Mutating an antibody Fv against a Nocardioidaceae DNA-binding protein

The surface covered by the binder combined a helical face with a neighbouring strand and loop, and presented arginines alongside aromatic and polar side chains. It belonged to a DNA-binding protein from Nocardioidaceae, of which the sequence studied may be one domain. All structures and binding outcomes described here were computed, not measured.

Target sequence: MDERSNLDRLMTVEEVAKYLCVPVNTLYQWRHKGTGPTAFRVGRYLRYDPSDVRSWLRDNSGTGHGVH

Starting Fv: VH: QVQLPESGPRLVKPSETLSLTCSVSGESINNDFNNWTWIRQHPGKGLEWIGNINQSGQTDYSPSLKTRLTISIDTSKNQFYLRLNSATAADTAVYYCARMSEVLTPLGELGLVLDVWGQGTTVTVSS VL: DIVMTQSPLSLPVTPGEPASISCRSSQSLLRSDGNNVLDWYLQKPGQSPQLLIYLASNRFSGVPDRFSGSGSGTYFTLKISRVEAEDVGVYYCMQNLEAPDTFGQGTKVEIK

In silico complex, binder last:
Amino acid sequence: MDERSNLDRLMTVEEVAKYLCVPVNTLYQWRHKGTGPTAFRVGRYLRYDPSDVRSWLRDNSGTGHGVH
Amino acid sequence: QVQLPESGPRLVKPSETLSLTCSVSGESINNDFNNWTWIRQHPGKGLEWIGNINQSGQTDYSPSLKTRLTISIDTSKNQFYLRLNSATAADTAVYYCARMSEVLTPLGELGLVLDVWGQGTTVTVSS
Amino acid sequence: DIVMTQSPLSLPVTPGEPASISCRSSQSLLRSDGNNVLDWYLQKPGQSPQLLIYLASNRFSGVPDRFSGSGSGTYFTLKISRVEAEDVGVYYCMQNLEAPDTFGQGTKVEIK
């Protein structure tokens, strides 16, 4: 019945900073400027959907060398 | 300029529900950068946090009040509300609504601060 | 709950002289990003509280530079370098690192 009981866990700002190799303050500044991965305010915390982080990284990567 | 006037009955009988409205003007309550907060101050005492609500209706309540407490929001009216059931004399206080807003330091450090407060409304619980 | 304890609770001052208020928390207020989640508010007579200092040491917009905050972990200080008559009121420290958000008892600053 509830096959979605193991929903994708949202990432903390610390986890995203570690994943992207940037300081946490960079994520805060990006949010303030309206750039960076989409963040959600959950009470006193910011949270990120992993798919949004990966999509943002793909869109902002200068290292994609695909042949088309 | 953002303003947060509180309104509601100033006298509440014991066992009845204390109900207050915070009317937000000067900005939309429907934004992700703020929590909307209720705080009270008992006569001759300090400040006590009651709880927060965000634009999606997610709440965070003081554990000491949680069983009697409901905070709600109506983004179409740009208002949020406090309901405290089963009032007692211990609930007599000045009640404030406030905006809990994201702020950055010059170094990009994130704070979440009570930067705008209503004027406060006194609620007395007595028979 | 994180208990916030202020000292002194009453502080008579002479205008032009410095003042210092301390705040002690029952647990560290150091957040994982290295910031101390400790704010200072002033409630002037007959007014609502207003923000002075956030993240222990950062003055909020419009706050005079005679106000400064310092401290880390469990012990914090608010200093007024030269008290003015408009600085009278009750000062509160506050944490919102962990729910419930908690305030100190307040320090009443008044002209002696």

Binder residues are labelled HC (heavy chain) or LC (light chain) and numbered sequentially along each chain; residues without a chain label belong to the target. In the starting model, HC D32 and HC E102 formed salt bridges with R31, the latter also with R41, while HC D60 and LC D101 paired with R44. Leucines of CDR-H3 lay against Y28, Q29, H32, R41 and R44. Each candidate was made from, and compared with, the current lead, initially this starting design.

The first candidate combined HC D60E in CDR-H2 with LC L97A in CDR-L3. The aspartate had bridged to R44, which the leucine only grazed. Predicted affinity was higher, and this became the current lead. The glutamate kept the salt bridge and also rested against G43, perhaps through its longer reach, while LC D33 gained packing on Y28.

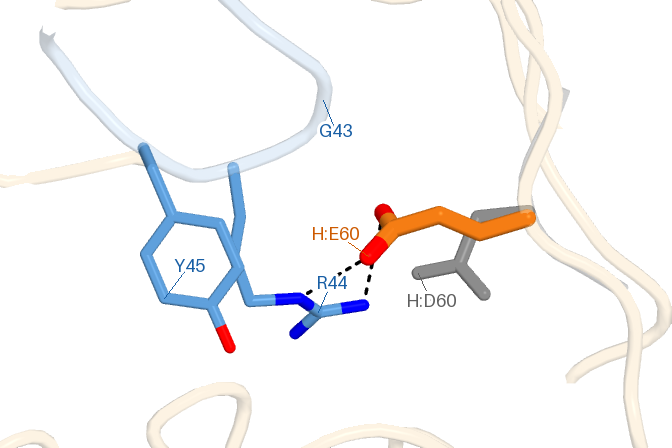
HC D60E beside target G43, R44 and Y45, with the old side chain in gray, the new one in orange and target residues in blue. These views use one predicted model apiece and draw its polar contacts as dashes; the text counts only contacts that most of the models share.

LC A97L restored the leucine where alanine had been brushing R44. The modelled interaction was essentially unchanged, so the alanine stayed. Leucine again made little contact, suggesting that the preceding gain came mainly from HC D60E.

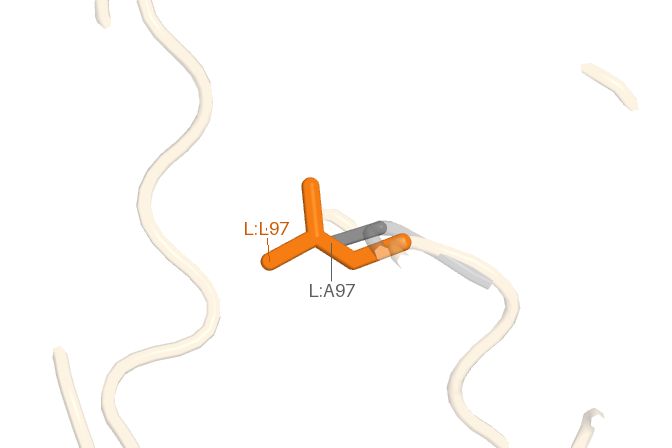
LC A97L, with no target residue near enough to be drawn.

HC G108N added a side chain in CDR-H3, where glycine had skimmed N25, Y28 and Q29. It was predicted to strengthen binding and was carried forward. The asparagine packed against N25 and Q29, probably filling space beside these polar residues well enough to outweigh the lost packing of HC L104 on Q29 and LC D33 on Y28.

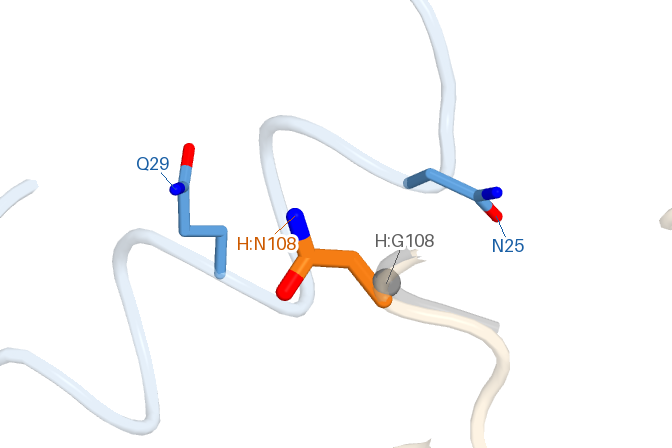
HC G108N beside target N25 and Q29.

Nearby, HC L110F replaced a leucine resting on Y28. This was computed to be unfavorable. The phenylalanine reached both Y28 and R41, but HC D32 and HC N54 lost their hydrogen bonds to the R41 backbone. The rigid ring may have crowded this part of the interface.

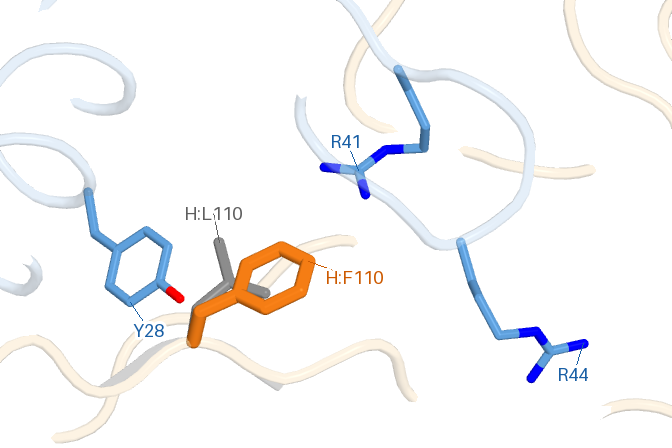
HC L110F with target Y28, R41 and R44.

HC F33H was paired with HC N108Q. The CDR-H1 phenylalanine had lain against R31 and H32, and the asparagine against N25 and Q29. Predicted affinity was far lower, and the complex could not be modelled reliably. Either the more polar ring or the longer amide might have been responsible.

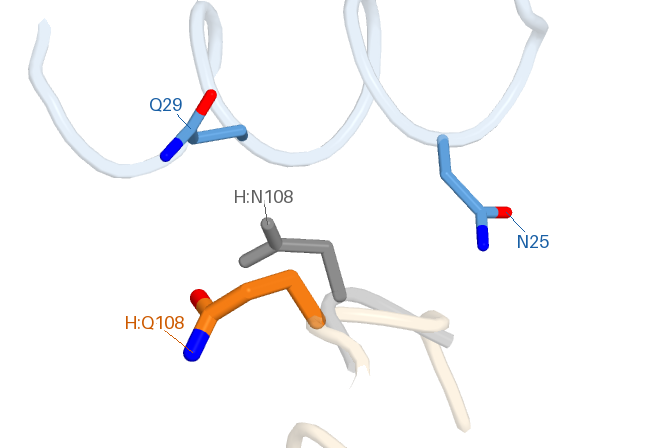
HC N108Q near target N25 and Q29, laid onto the earlier design's pose.

The next candidate carried HC F33S, LC S32G and LC A97Q. These removed, respectively, the ring on R31 and H32, a CDR-L1 hydroxyl hydrogen-bonded to E14, and the alanine at the edge of R44. The modelled interaction became much weaker. All three replacements made only glancing contact, and HC E102 lost its hold on H32. Loss of the aromatic surface was a plausible cause, though not an isolated one.

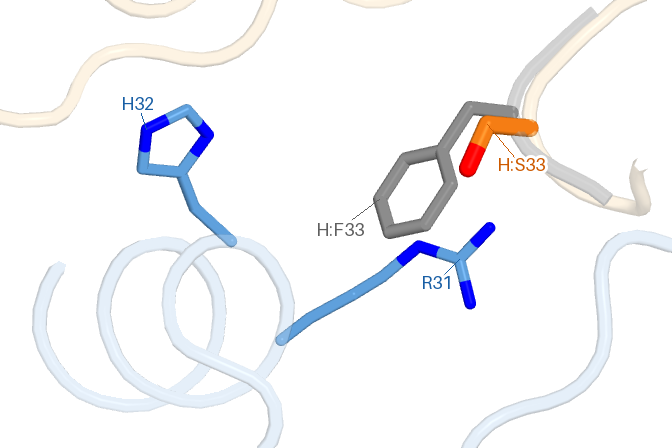
HC F33S beside target R31 and H32.

HC D32G, HC N52D and LC N96D were introduced together. The CDR-H1 aspartate had bridged to R31 and hydrogen-bonded to the R41 backbone; HC N52 had grazed R44, and LC N96 had made a backbone hydrogen bond to it. The set was computed to be strongly unfavorable. LC D96 gained a salt bridge with R44, but HC D52 found no steady partner and HC G32 kept only its backbone bond to R31. HC F33 and HC E102 also released H32. The new charge pair apparently could not offset these losses.

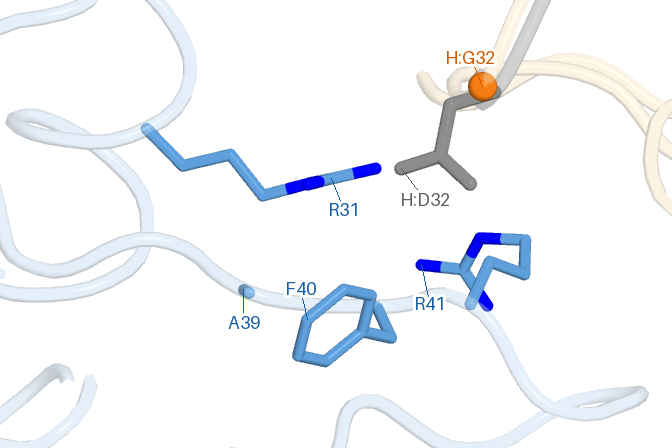
HC D32G with target R31, A39, F40 and R41.

Another candidate joined HC D32Y, at the aspartate facing R31 and R41, with HC N108D, at the amide against N25 and Q29. Predicted affinity was much lower. HC D108 preserved the packing, whereas the tyrosine retained just the backbone bond to R31, and HC F33 and HC E102 again left H32. This pointed tentatively to the missing CDR-H1 charge.

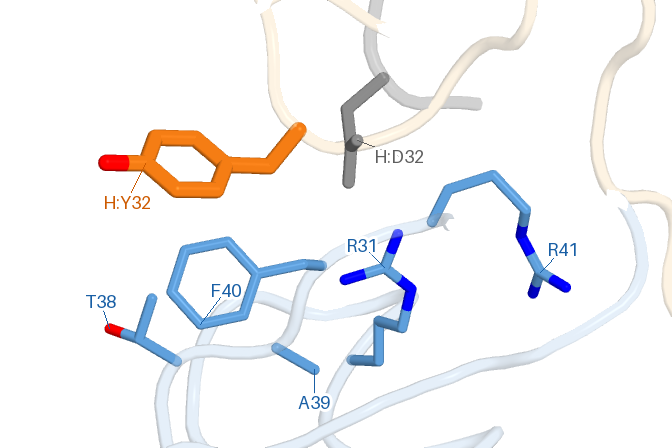
HC D32Y with target R31, T38, A39, F40 and R41.

LC A99Y enlarged a CDR-L3 residue that had scarcely reached R44. It was predicted to weaken binding. The tyrosine packed on R44 and hydrogen-bonded to its backbone, but the HC E60 salt bridge disappeared, as did the bond from HC N54 to R41. The new contacts were probably worth less than those they displaced.

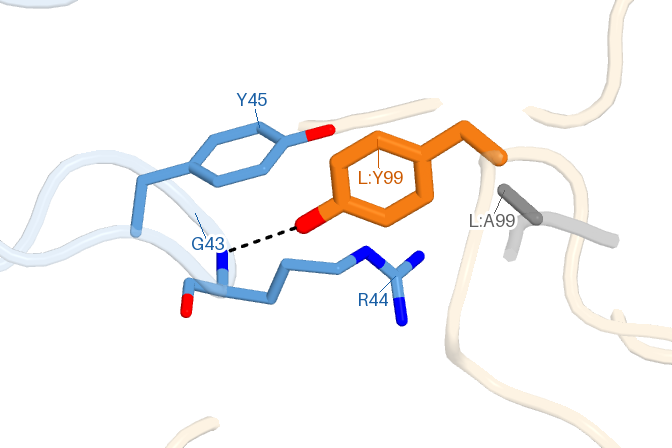
LC A99Y beside target G43, R44 and Y45.

HC D32Y was then combined with HC L112W, changing the acidic partner of R31 and a CDR-H3 leucine lying on R41 and R44. The modelled interaction got weaker. The tyrosine packed on R31 and the tryptophan extended to Y45, yet the salt bridges from HC D32 to R31 and HC E102 to R41 were gone, along with hydrogen bonds to the R41 and G43 backbones. Added bulk seemed a poor substitute for polar pairing.

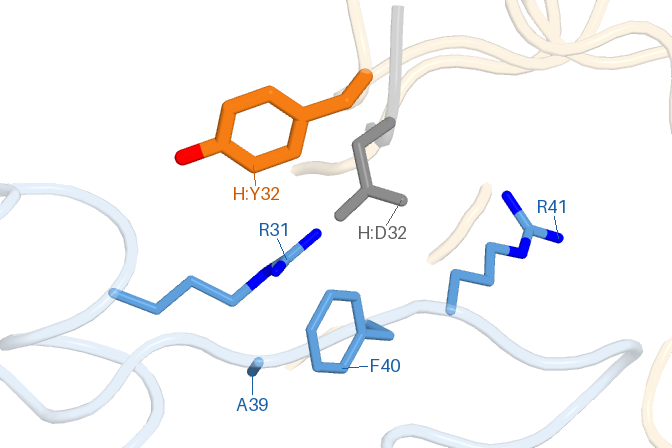
HC D32Y near target R31, A39, F40 and R41.

HC N52P and LC N96T altered the asparagine that skimmed R44 and the one bonded to it through the backbone. The pair was computed to be highly unfavorable and yielded no dependable binding geometry. Proline and β-branched threonine both restrict the backbone and might have distorted their loops, but no contacts were available to confirm this.

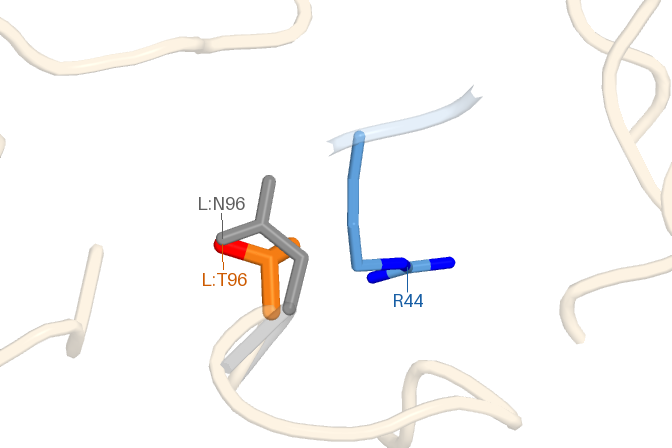
LC N96T near target R44, laid onto the earlier design's pose.

HC D32L alone exchanged the carboxylate engaging R31 and the R41 backbone for a hydrocarbon of similar shape. Predicted affinity was far lower. Only its backbone bond to R31 survived, and HC F33 and HC E102 came away from H32. This single mutation isolated the importance of the aspartate, most likely through its charge.

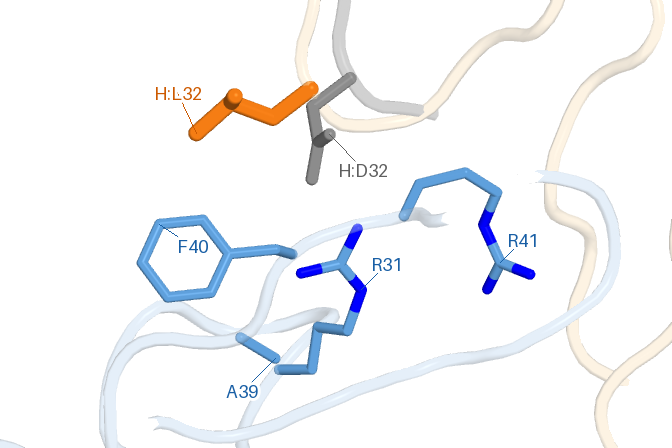
HC D32L with target R31, A39, F40 and R41.

HC D32S and LC A99L changed the same R31-bridging aspartate and the alanine bordering R44. They were predicted to weaken binding greatly. The leucine packed on R44 and HC E60 made additional contacts, but serine kept only the backbone bond to R31, and LC D33 lost a hydrogen bond to Y28. A neutral hydroxyl apparently could not stand in for the carboxylate.

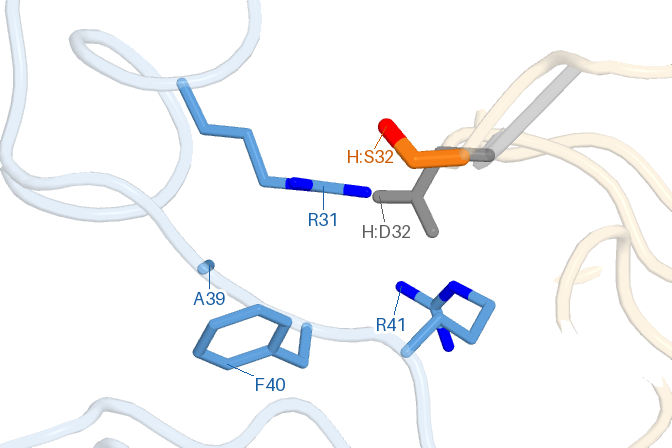
HC D32S with target R31, A39, F40 and R41.

HC F33M and HC N54K replaced the ring on R31 and H32 and the CDR-H2 amide bonded to the R41 backbone. The modelled interaction became far weaker, with no trustworthy placement of the Fv. Losing the flat ring and bringing a positive charge near R41 were both possible causes.

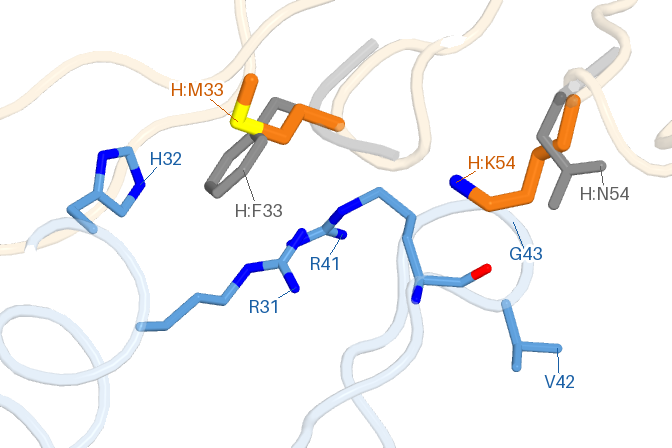
HC F33M and HC N54K near target R31, H32, R41, V42 and G43, laid onto the earlier design's pose.

HC E102W substituted the CDR-H3 glutamate that bridged R31 and R41 and hydrogen-bonded to H32. It was computed to be severely unfavorable, and the binding mode became uncertain. A bulky neutral indole presumably could neither fit nor balance this basic cluster.

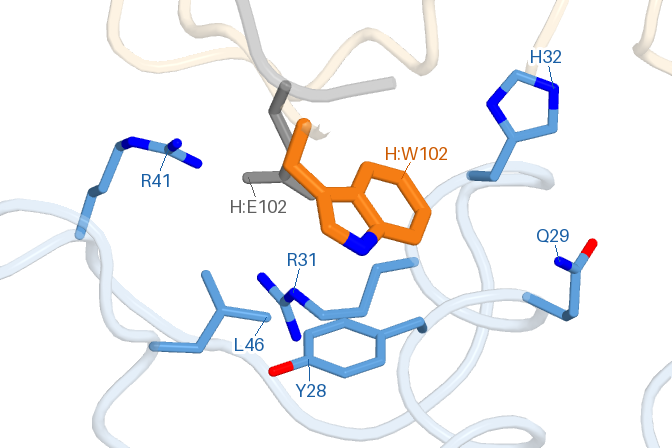
HC E102W among target Y28, Q29, R31, H32, R41 and L46.

A further candidate comprised HC G57E, HC L110M and LC S32A. The CDR-H2 glycine had no steady target contact, the leucine lay on Y28, and the serine hydrogen-bonded to E14. Predicted affinity was higher, and all three entered the current lead. Methionine stayed on Y28, alanine packed on E14, and the glutamate remained without a stable partner. HC Q58 gained a bond to the G43 backbone, while LC D33 gained a backbone bond to E14 and packing on Y28. The bonds from HC D32 and HC N54 to the R41 backbone were lost, so they appeared dispensable. Flexible methionine may have fitted where phenylalanine had not, but no single mutation could be credited.

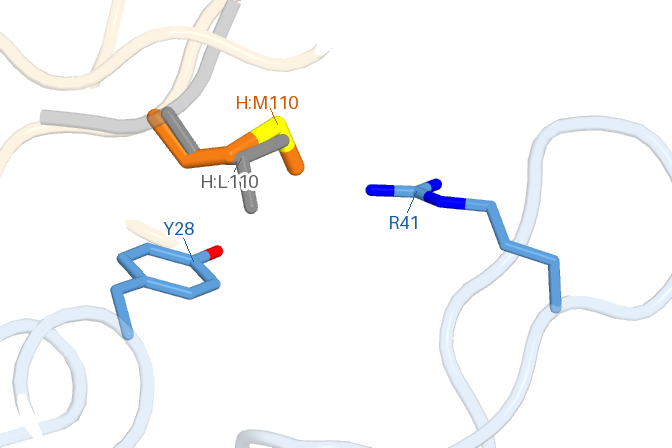
HC L110M beside target Y28 and R41.

LC D101S removed a CDR-L3 carboxylate paired with R44. The modelled interaction became much weaker, and no reliable complex emerged, so the current lead stood. The salt bridge probably anchored this end of the interface.

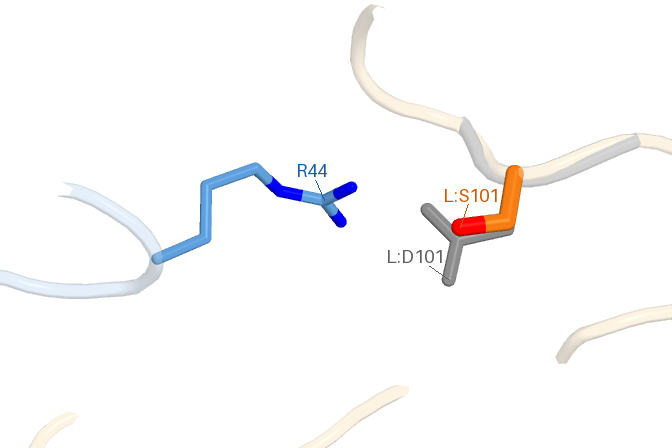
LC D101S near target R44, laid onto the earlier design's pose.

The best design overall carried HC G57E, HC D60E, HC G108N, HC L110M, LC S32A and LC L97A. Its interface was modelled with confidence, and its predicted affinity was far higher than that of the starting Fv.

Final Fv: VH: QVQLPESGPRLVKPSETLSLTCSVSGESINNDFNNWTWIRQHPGKGLEWIGNINQSEQTEYSPSLKTRLTISIDTSKNQFYLRLNSATAADTAVYYCARMSEVLTPLNEMGLVLDVWGQGTTVTVSS VL: DIVMTQSPLSLPVTPGEPASISCRSSQSLLRADGNNVLDWYLQKPGQSPQLLIYLASNRFSGVPDRFSGSGSGTYFTLKISRVEAEDVGVYYCMQNAEAPDTFGQGTKVEIK

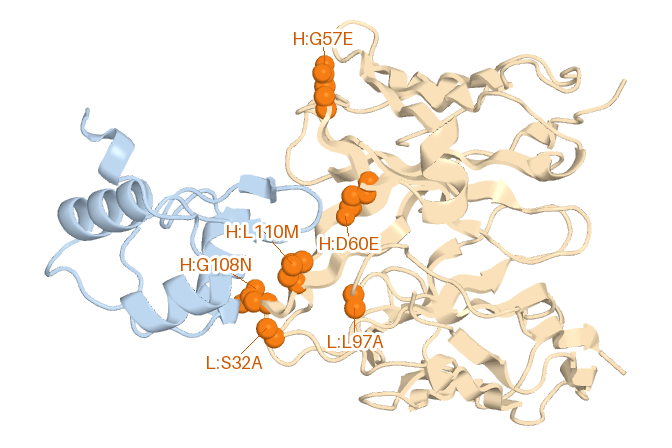
The final complex, with the target in pale blue, the binder in pale orange and side chains differing from the start as orange spheres.

The predictions favored, above all, carboxylates facing the target's arginines: HC D32 at R31, HC E102 between R31 and R41, and LC D101 and HC E60 at R44. Around these, they favored a small amide at HC 108 against N25 and Q29 and a non-aromatic hydrophobic chain at HC 110 on Y28. Phenylalanine at HC 33, against R31 and H32, also seemed worth keeping, although it was never changed alone, whereas LC 97 accepted either alanine or leucine. The changes to avoid, on these predictions, were neutralizing the acidic anchors and crowding R41 or R44 with large aromatic rings, which added contacts but displaced polar ones.